The target is the Coil containing protein from unclassified Caudoviricetes.

Target sequence: MKMSDKFQLPVFYECDPLSEVAKFSAWQGNGEICKSLFLAFDDCDADLICEAINNHDRMVEEIAEFREALPVIKQMIFSMKTNAHTFSNENVEEVSREGRAAMRLIDKLLAKLNQEGEG

Starting minibinder sequence: SDEFRREMKSIVDAFVRYLVKFLSGVGQPSAESVEKLRRKAEASGSEFGRRFYLQSARAFAILKRLQALV

The predicted pose of the binder on its target:
Amino acid sequence: MKMSDKFQLPVFYECDPLSEVAKFSAWQGNGEICKSLFLAFDDCDADLICEAINNHDRMVEEIAEFREALPVIKQMIFSMKTNAHTFSNENVEEVSREGRAAMRLIDKLLAKLNQEGEG
Amino acid sequence: SDEFRREMKSIVDAFVRYLVKFLSGVGQPSAESVEKLRRKAEASGSEFGRRFYLQSARAFAILKRLQALV
């Protein structure tokens, strides 16, 4: 579920100096309507809350982009490792060794990204 | 999330270093390097070489975008 389905972004806040309550709001209708969204009390970090809400969809998309991109990069590294003598101007043993290390790193990272995606 | 971004940047930079080192004469991921790899694919005399360089161009386009994210 996207954060933008719940709120029109960006969300901003104002703190009432008397009550110390942060009021979170967003503009709608091309900036014609300021809609109040919710209140937060006491020691809330209102700046952090706004940052998290406003960046949520972007961060989810970036994680998905990495998850989709890494297999493509792994396939290129595998092709480089397998065809080093044909397409590389470096030592074949070095290409293979560094390629295997890179492929292991990609596998670890994909496992972490898939685990965080489930959580 | 700054630690996540730093970890991702380090890993992306490592992949770029590997590919740049072993695809000599192409340079860092950029619109120019992607196009250079596509031209190498066109100049290849074999379907195998053509696919190799097209695959590398795709990888560089992806790495260029990932570097912009981090």
């Amino acid at each position: 579920m996207k954060m933008s389905d719940k709120f029109q972004l960006p969300v901003f806040y104002e703190c009432d100096p008397l009550s110390e309550v942060a009021k979170f709001s967003a503009w709608q209708g091309n900036g014609e309507i300021c809609k109040s969204l919710f209140l937060a009390f006491d020691d809330c970090d209102a700046d952090l809350i706004c940052e998290a809400i406003n960046n949520h969809d972007r961060m989810v998309e970036e994680i998905a982009e990495f998850r989709e991109a890494l297999p493509v990069i792994k396939q290129m590294i595998f092709s480089m490792k397998t065809n080093a003598h044909t397409f590389s101007n470096e030592n074949v043993e070095e290409v293979s060794r560094e390629g295997r290390a890179a492929m292991r790193l990609i596998d670890k990272l994909l496992a972490k990204l898939n685990q965080e995606g489930e959580g | 999330s700054d630690e996540f971004r730093r970890e991702m940047k380090s890993i992306v930079d490592a992949f770029v270093r590997y590919l740049v080192k072993f695809l000599s004469g192409v340079g860092q991921p950029s619109a120019e390097s992607v196009e250079k790899l596509r031209r190498k694919a066109e100049a290849s005399g074999s379907e195998f070489g053509r696919r190799f360089y097209l695959q590398s161009a795709r990888a560089f386009a992806i790495l260029k975008r990932l570097q912009a994210l981090v």

Every structure and every effect on binding described here is computed by a predictive model, not measured.

## Variant 1: I11V

Were the binder to take on I11V, the predicted result would be weaker binding than that of the starting design, our initial reference. I11, on binder helix 1, lies against target L105 and L109. Valine is only one carbon shorter, so reaching those leucines may matter, but the variant cannot be placed reliably enough to check.

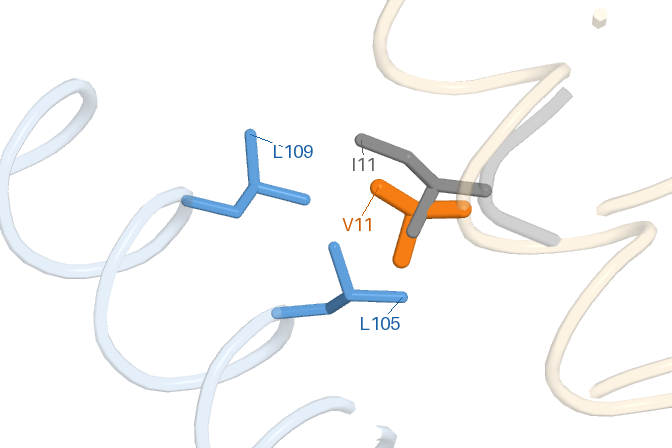
I11V beside target L105 and L109, with the old side chain in gray, the new one in orange and target residues in blue. In every panel, a dashed line is a polar contact in that particular model; the description keeps to bonds found in a majority of the models.

## Variant 2: R65L

Grafting R65L onto the reference greatly loosens its predicted grip. Binder R65, on helix 3, rests against target E65 and forms a salt bridge with it. No dependable pose emerges for the mutant, but leucine cannot pair with a carboxylate, so the missing charge is a likely cause.

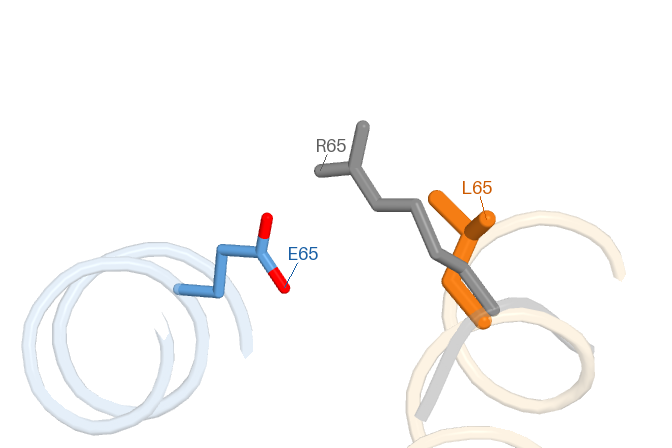
R65L on the binder, with target E65.

## Variant 3: V70E

For V70E, the computed verdict is a severely impaired binder. V70, the binder's last residue, touches the ring of target F66. The glutamate's position is uncertain, though a charge beside that aromatic surface would probably shed water without gaining a partner.

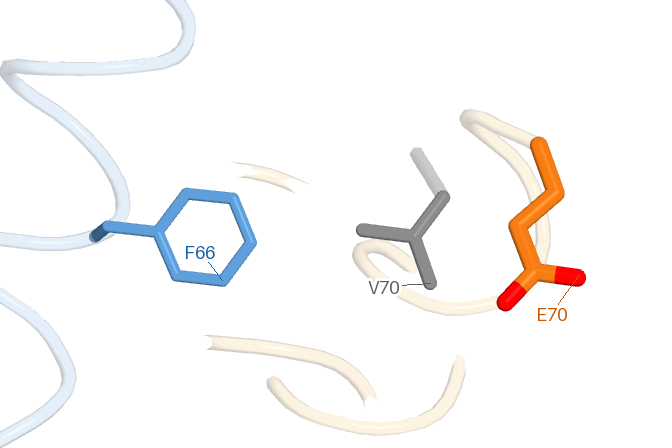
V70E laid onto the reference pose, next to target F66.

## Variant 4: F52H

Against the target, the F52H form is predicted to perform far worse than the reference. From binder helix 3, F52 sits among target M76, S79, M80 and F87. Histidine keeps a ring but is smaller and more polar, presumably a poor match for this largely greasy patch. Its own contacts cannot be assigned with confidence.

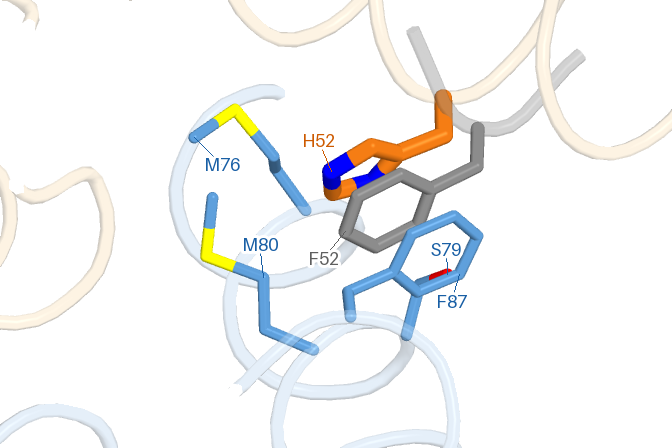
F52H among target M76, S79, M80 and F87.

## Variant 5: Q55L

After Q55L, the binder is expected to hold the target more loosely than the reference does. Binder Q55, on helix 3, leans on target Q75 and M76 and hydrogen bonds to both S79 and the Q75 backbone. Leucine can make neither bond, which may explain the drop, although there is no trustworthy pose to inspect.

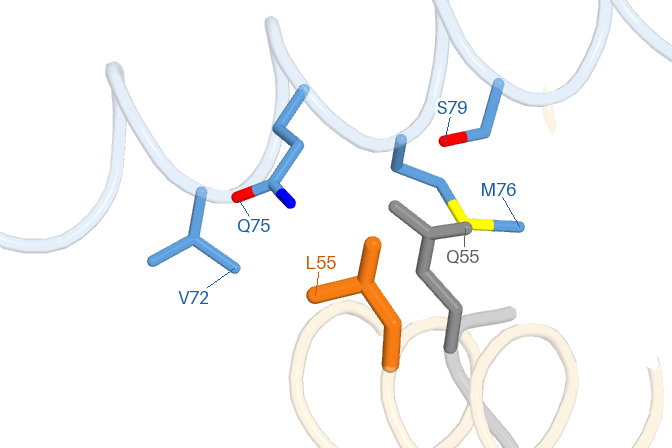
Q55L with target V72, Q75, M76 and S79.

## Variant 6: R65W

Were the binder to carry R65W, a large loss of binding would be expected. Tryptophan offers plenty of surface but cannot reproduce the arginine's salt bridge to target E65. The mutant's placement is unresolved, yet two very different uncharged side chains have now fared badly here, which points to the charge.

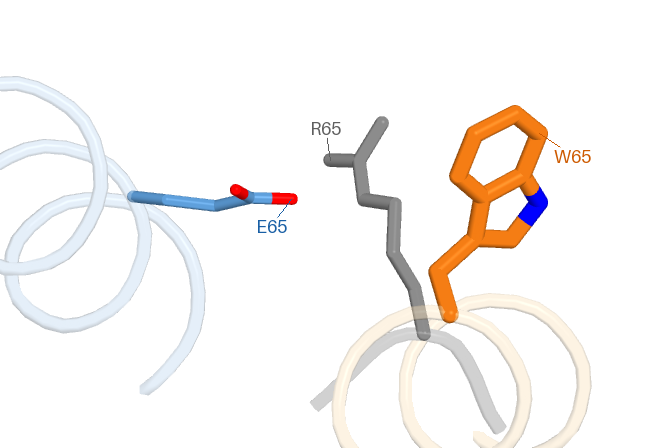
R65W superimposed on the reference pose, beside target E65.

## Variant 7: A59T

Adding A59T to the reference improves its modelled grip, and the mutation is carried forward. On binder helix 3, A59 reaches only target M76, whereas threonine also reaches I73. Nearby, binder F15 picks up target L70 while binder I62 lets go of target I73. The slightly larger, branched side chain seems to fill spare room between the helices.

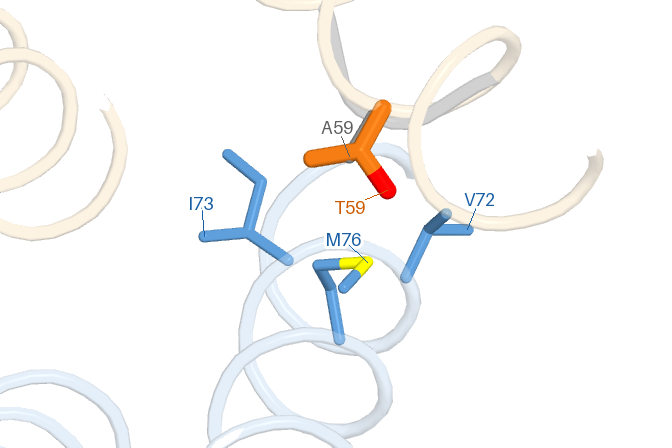
A59T facing target V72, I73 and M76.

## Variant 8: F4L

The predicted verdict on F4L, made on the A59T reference, is an impaired binder. Near the start of binder helix 1, leucine touches target I63 and L113 just as phenylalanine does, so the local contacts do not explain it. Farther along, binder F15 trades target L70 and L105 for I77, and binder L19 loses target M76. The helix may seat less well in this background.

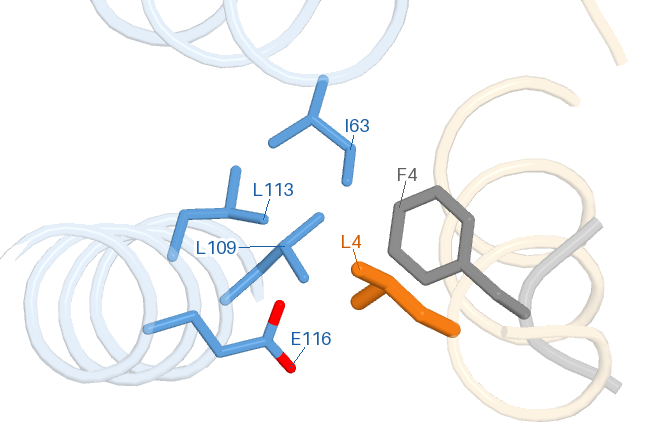
F4L with target I63, L109, L113 and E116.

## Variant 9: Y18E

The Y18E form is computed to bind far worse than the reference. Y18, on binder helix 1, spans target I77, M80, E98 and G99 and hydrogen bonds to the V95 backbone. The mutant has no reliable pose, but glutamate removes the ring and would bring a negative charge near target E98, and both changes plausibly hurt.

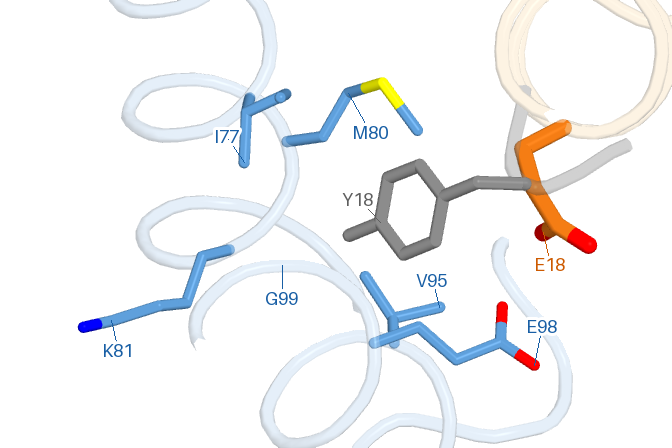
Y18E amid target I77, M80, K81, V95, E98 and G99.

## Variant 10: F15I

After F15I, the binder is predicted to hold on more tightly, and this becomes the reference. In the middle of binder helix 1, F15 contacts target L70, I73, L105 and I106, of which isoleucine keeps only I73 and I106. Binder L19 also loses target M76. However, binder F4 gains target L109 and K112, and binder E7 now lies against K112 too. Less bulk here may let the start of the helix settle closer.

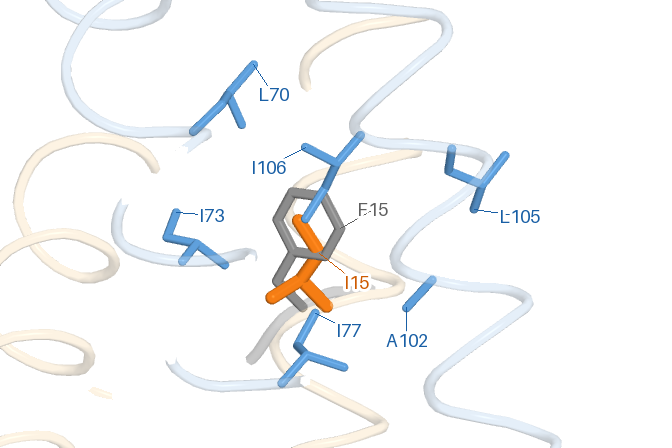
F15I with target L70, I73, I77, A102, L105 and I106.

## Variant 11: Y18Q

Were this reference to take on Y18Q, predicted binding would fall. Glutamine keeps only the contact with target E98, giving up I77, M80, V95, G99 and the backbone hydrogen bond. Binder F22 and L23 also lose target E94 and M80, respectively. Since a neutral replacement suffers as well as a charged one, the tyrosine's ring and reach appear to matter in themselves.

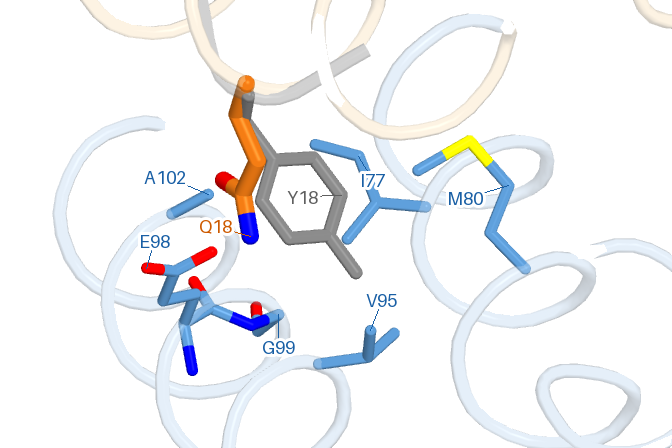
Y18Q near target I77, M80, V95, E98, G99 and A102.

## Variant 12: F22Y

Grafting F22Y onto the reference leaves its predicted grip about the same, and the mutation is not kept. At the end of binder helix 1, F22 meets target E94, V95 and E98. Tyrosine retains these, adds M80 and N91, and hydrogen bonds to both glutamates, while binder R65 loses its packing against target E65. The new bonds may do little more than replace bonds to water.

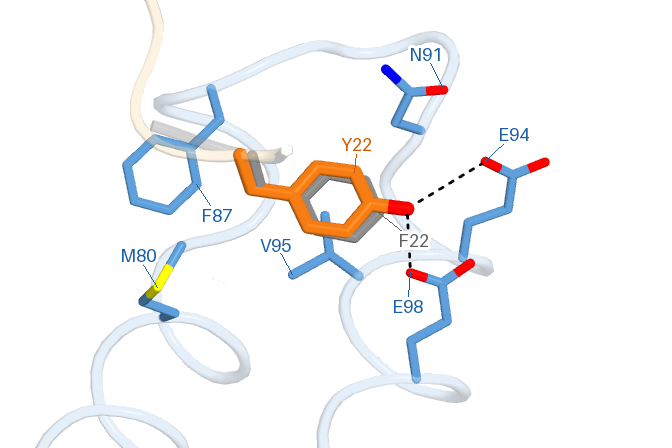
F22Y with target M80, F87, N91, E94, V95 and E98.

## Variant 13: F22H

For F22H, the modelled verdict is an equivalent binder, so the reference stands. Histidine lies against target M80, E94 and V95 and hydrogen bonds to E98, which phenylalanine simply touches. Unlike binder position 52, this site tolerates a polar ring, perhaps because the target's glutamates offer it partners.

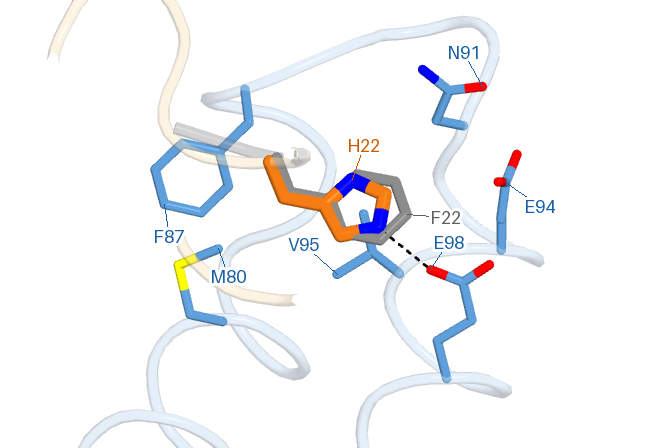
F22H beside target M80, F87, N91, E94, V95 and E98.

## Variant 14: F22I

Against the target, the F22I form is expected to do worse than the reference. Isoleucine touches target M80 and V95 but neither glutamate. Back along the helix, binder Y18 loses target M80 and V95, and binder I15 loses target I73. Taken together, the substitutions at 22 suggest that a flat ring counts for more than hydrophobicity.

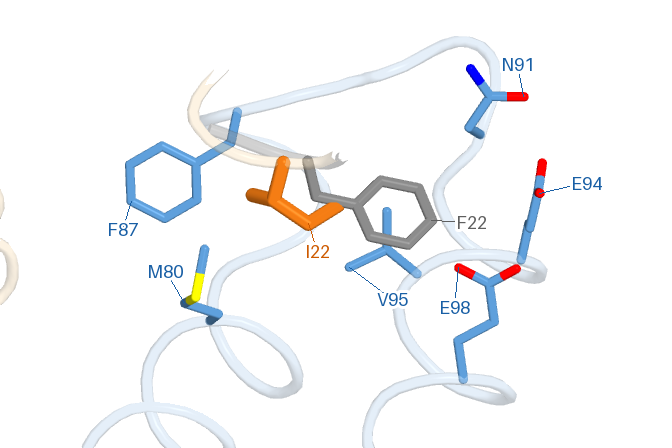
F22I among target M80, F87, N91, E94, V95 and E98.

## Variant 15: T59E

After T59E, the binder's predicted hold is far looser than the reference's. Threonine nestles against target I73 and M76, and the glutamate variant cannot be positioned with any certainty. A site that accepts alanine and prefers threonine is probably too confined and nonpolar for a long, charged side chain.

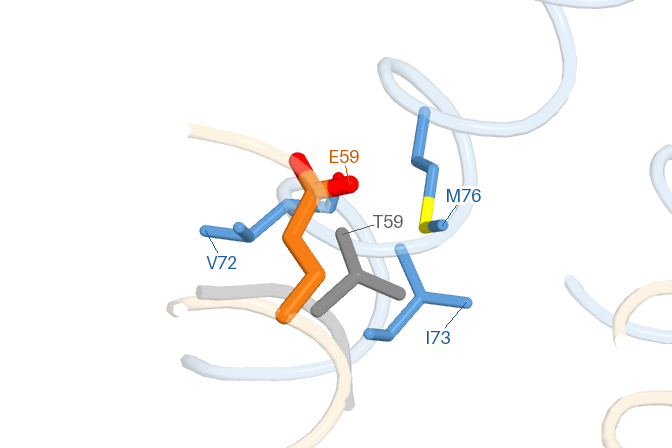
T59E opposite target V72, I73 and M76.

## Variant 16: L66Y

Were the binder to adopt L66Y, computed binding would drop sharply. Binder L66, on helix 3, sits against target F66 and A69. Tyrosine keeps target F66 and hydrogen bonds to its backbone, but loses A69. Binder F4 and I15 part from target L109 and I73, respectively, and binder Q55 loses its bond to the target Q75 backbone. New links from binder F22 to target E90 and from binder S24 to target N89 evidently do not compensate. The bulkier ring may lever the binder out of position.

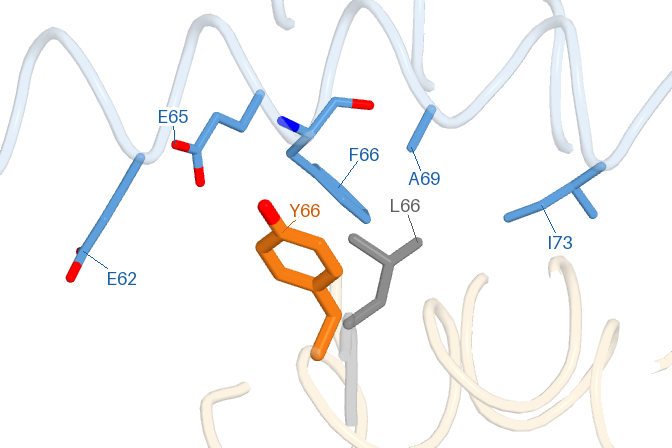
L66Y on the binder, with target E62, E65, F66, A69 and I73.

## Variant 17: F4L

Grafting F4L onto the reference, which now carries A59T and F15I, improves its predicted grip, and the mutation is kept. Here F4 contacts target L109, K112 and L113, whereas leucine retains L113 and reaches M59, I63 and E116, bridging two helical stretches of the target. Binder R65 loses its packing against target E65. The only sequence difference from the unfavorable variant 8 is F15I, so the two positions appear coupled, perhaps through the seating of helix 1.

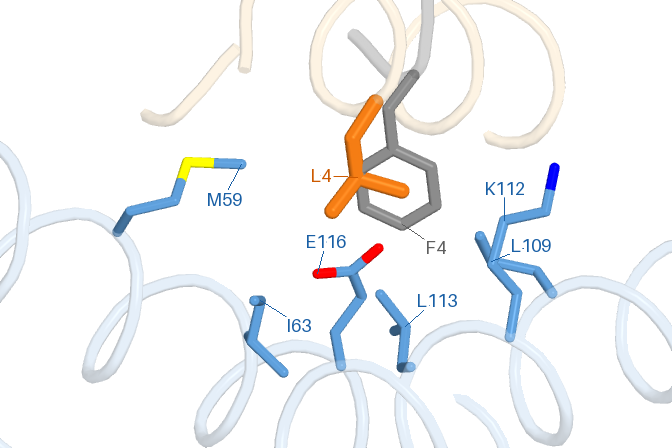
F4L with target M59, I63, L109, K112, L113 and E116.

## Variant 18: L23F

The computed verdict on L23F is an improved binder, which becomes the reference. In the loop after binder helix 1, both side chains touch only target M80, so the visible changes lie elsewhere. Binder F22 shifts from target E94 and E98 to M80 and A84, binder K21 gains target E90, and binder Q55 loses its hydrogen bond to target S79. The larger ring may help by steering its neighbor onto more hydrophobic surface.

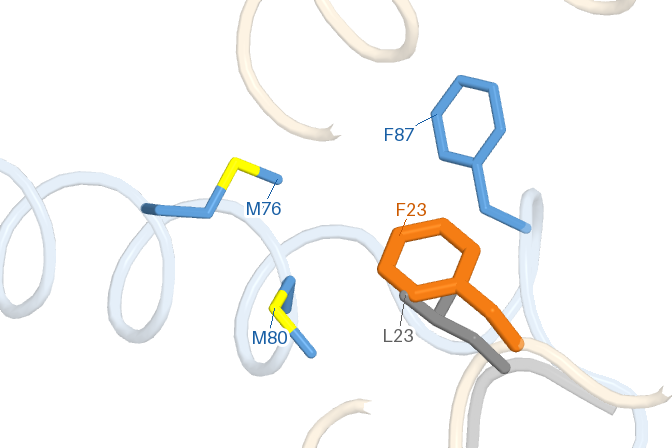
L23F near target M76, M80 and F87.

## The best design and what the target favors

The best design combines F4L, F15I, L23F and A59T. It is predicted to bind far better than the start, and its interface is modelled with confidence.

Final sequence: SDELRREMKSIVDAIVRYLVKFFSGVGQPSAESVEKLRRKAEASGSEFGRRFYLQSARTFAILKRLQALV

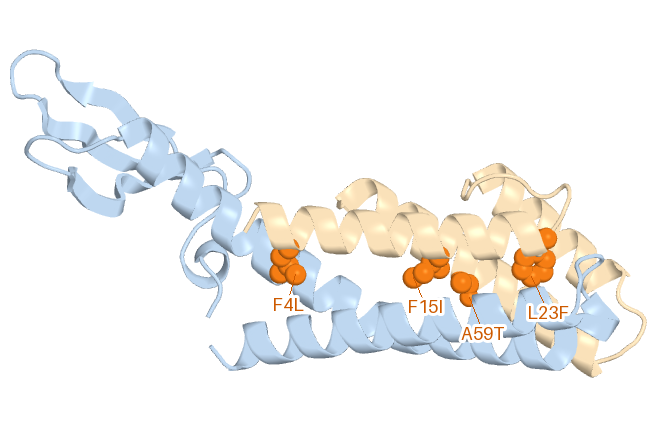
The whole final complex, with the target in pale blue, the binder in pale orange and the side chains changed by F4L, F15I, L23F and A59T as orange spheres.

The predictions favor a closely fitted hydrophobic face on binder helices 1 and 3, covering target F66, I73, M76, M80, F87 and the stretch from L105 to L113. On helix 1, they prefer isoleucine at 11 and 15, and leucine at 4 once I15 is present. Position 18 does best with tyrosine, which combines broad packing with a backbone hydrogen bond. Position 22 favors a ring, polar or not, and loop position 23 prefers phenylalanine to leucine.

On helix 3, the favored residues are phenylalanine at 52, a compact threonine at 59 and leucine at 66, followed by valine at the terminal position 70. Arginine at 65 is worth keeping opposite target E65. Glutamine beats leucine at 55 in the starting design, although its hydrogen bonds are absent from the final model.

The predictions argue against glutamate at binder positions 18, 59 and 70, smaller polar replacements at 18 and 52, uncharged residues at 65 and a bulky tyrosine at 66. Fit appears to count for more than sheer size or added hydrogen bonds, and a mutation's predicted effect can reverse when another position on the same helix changes.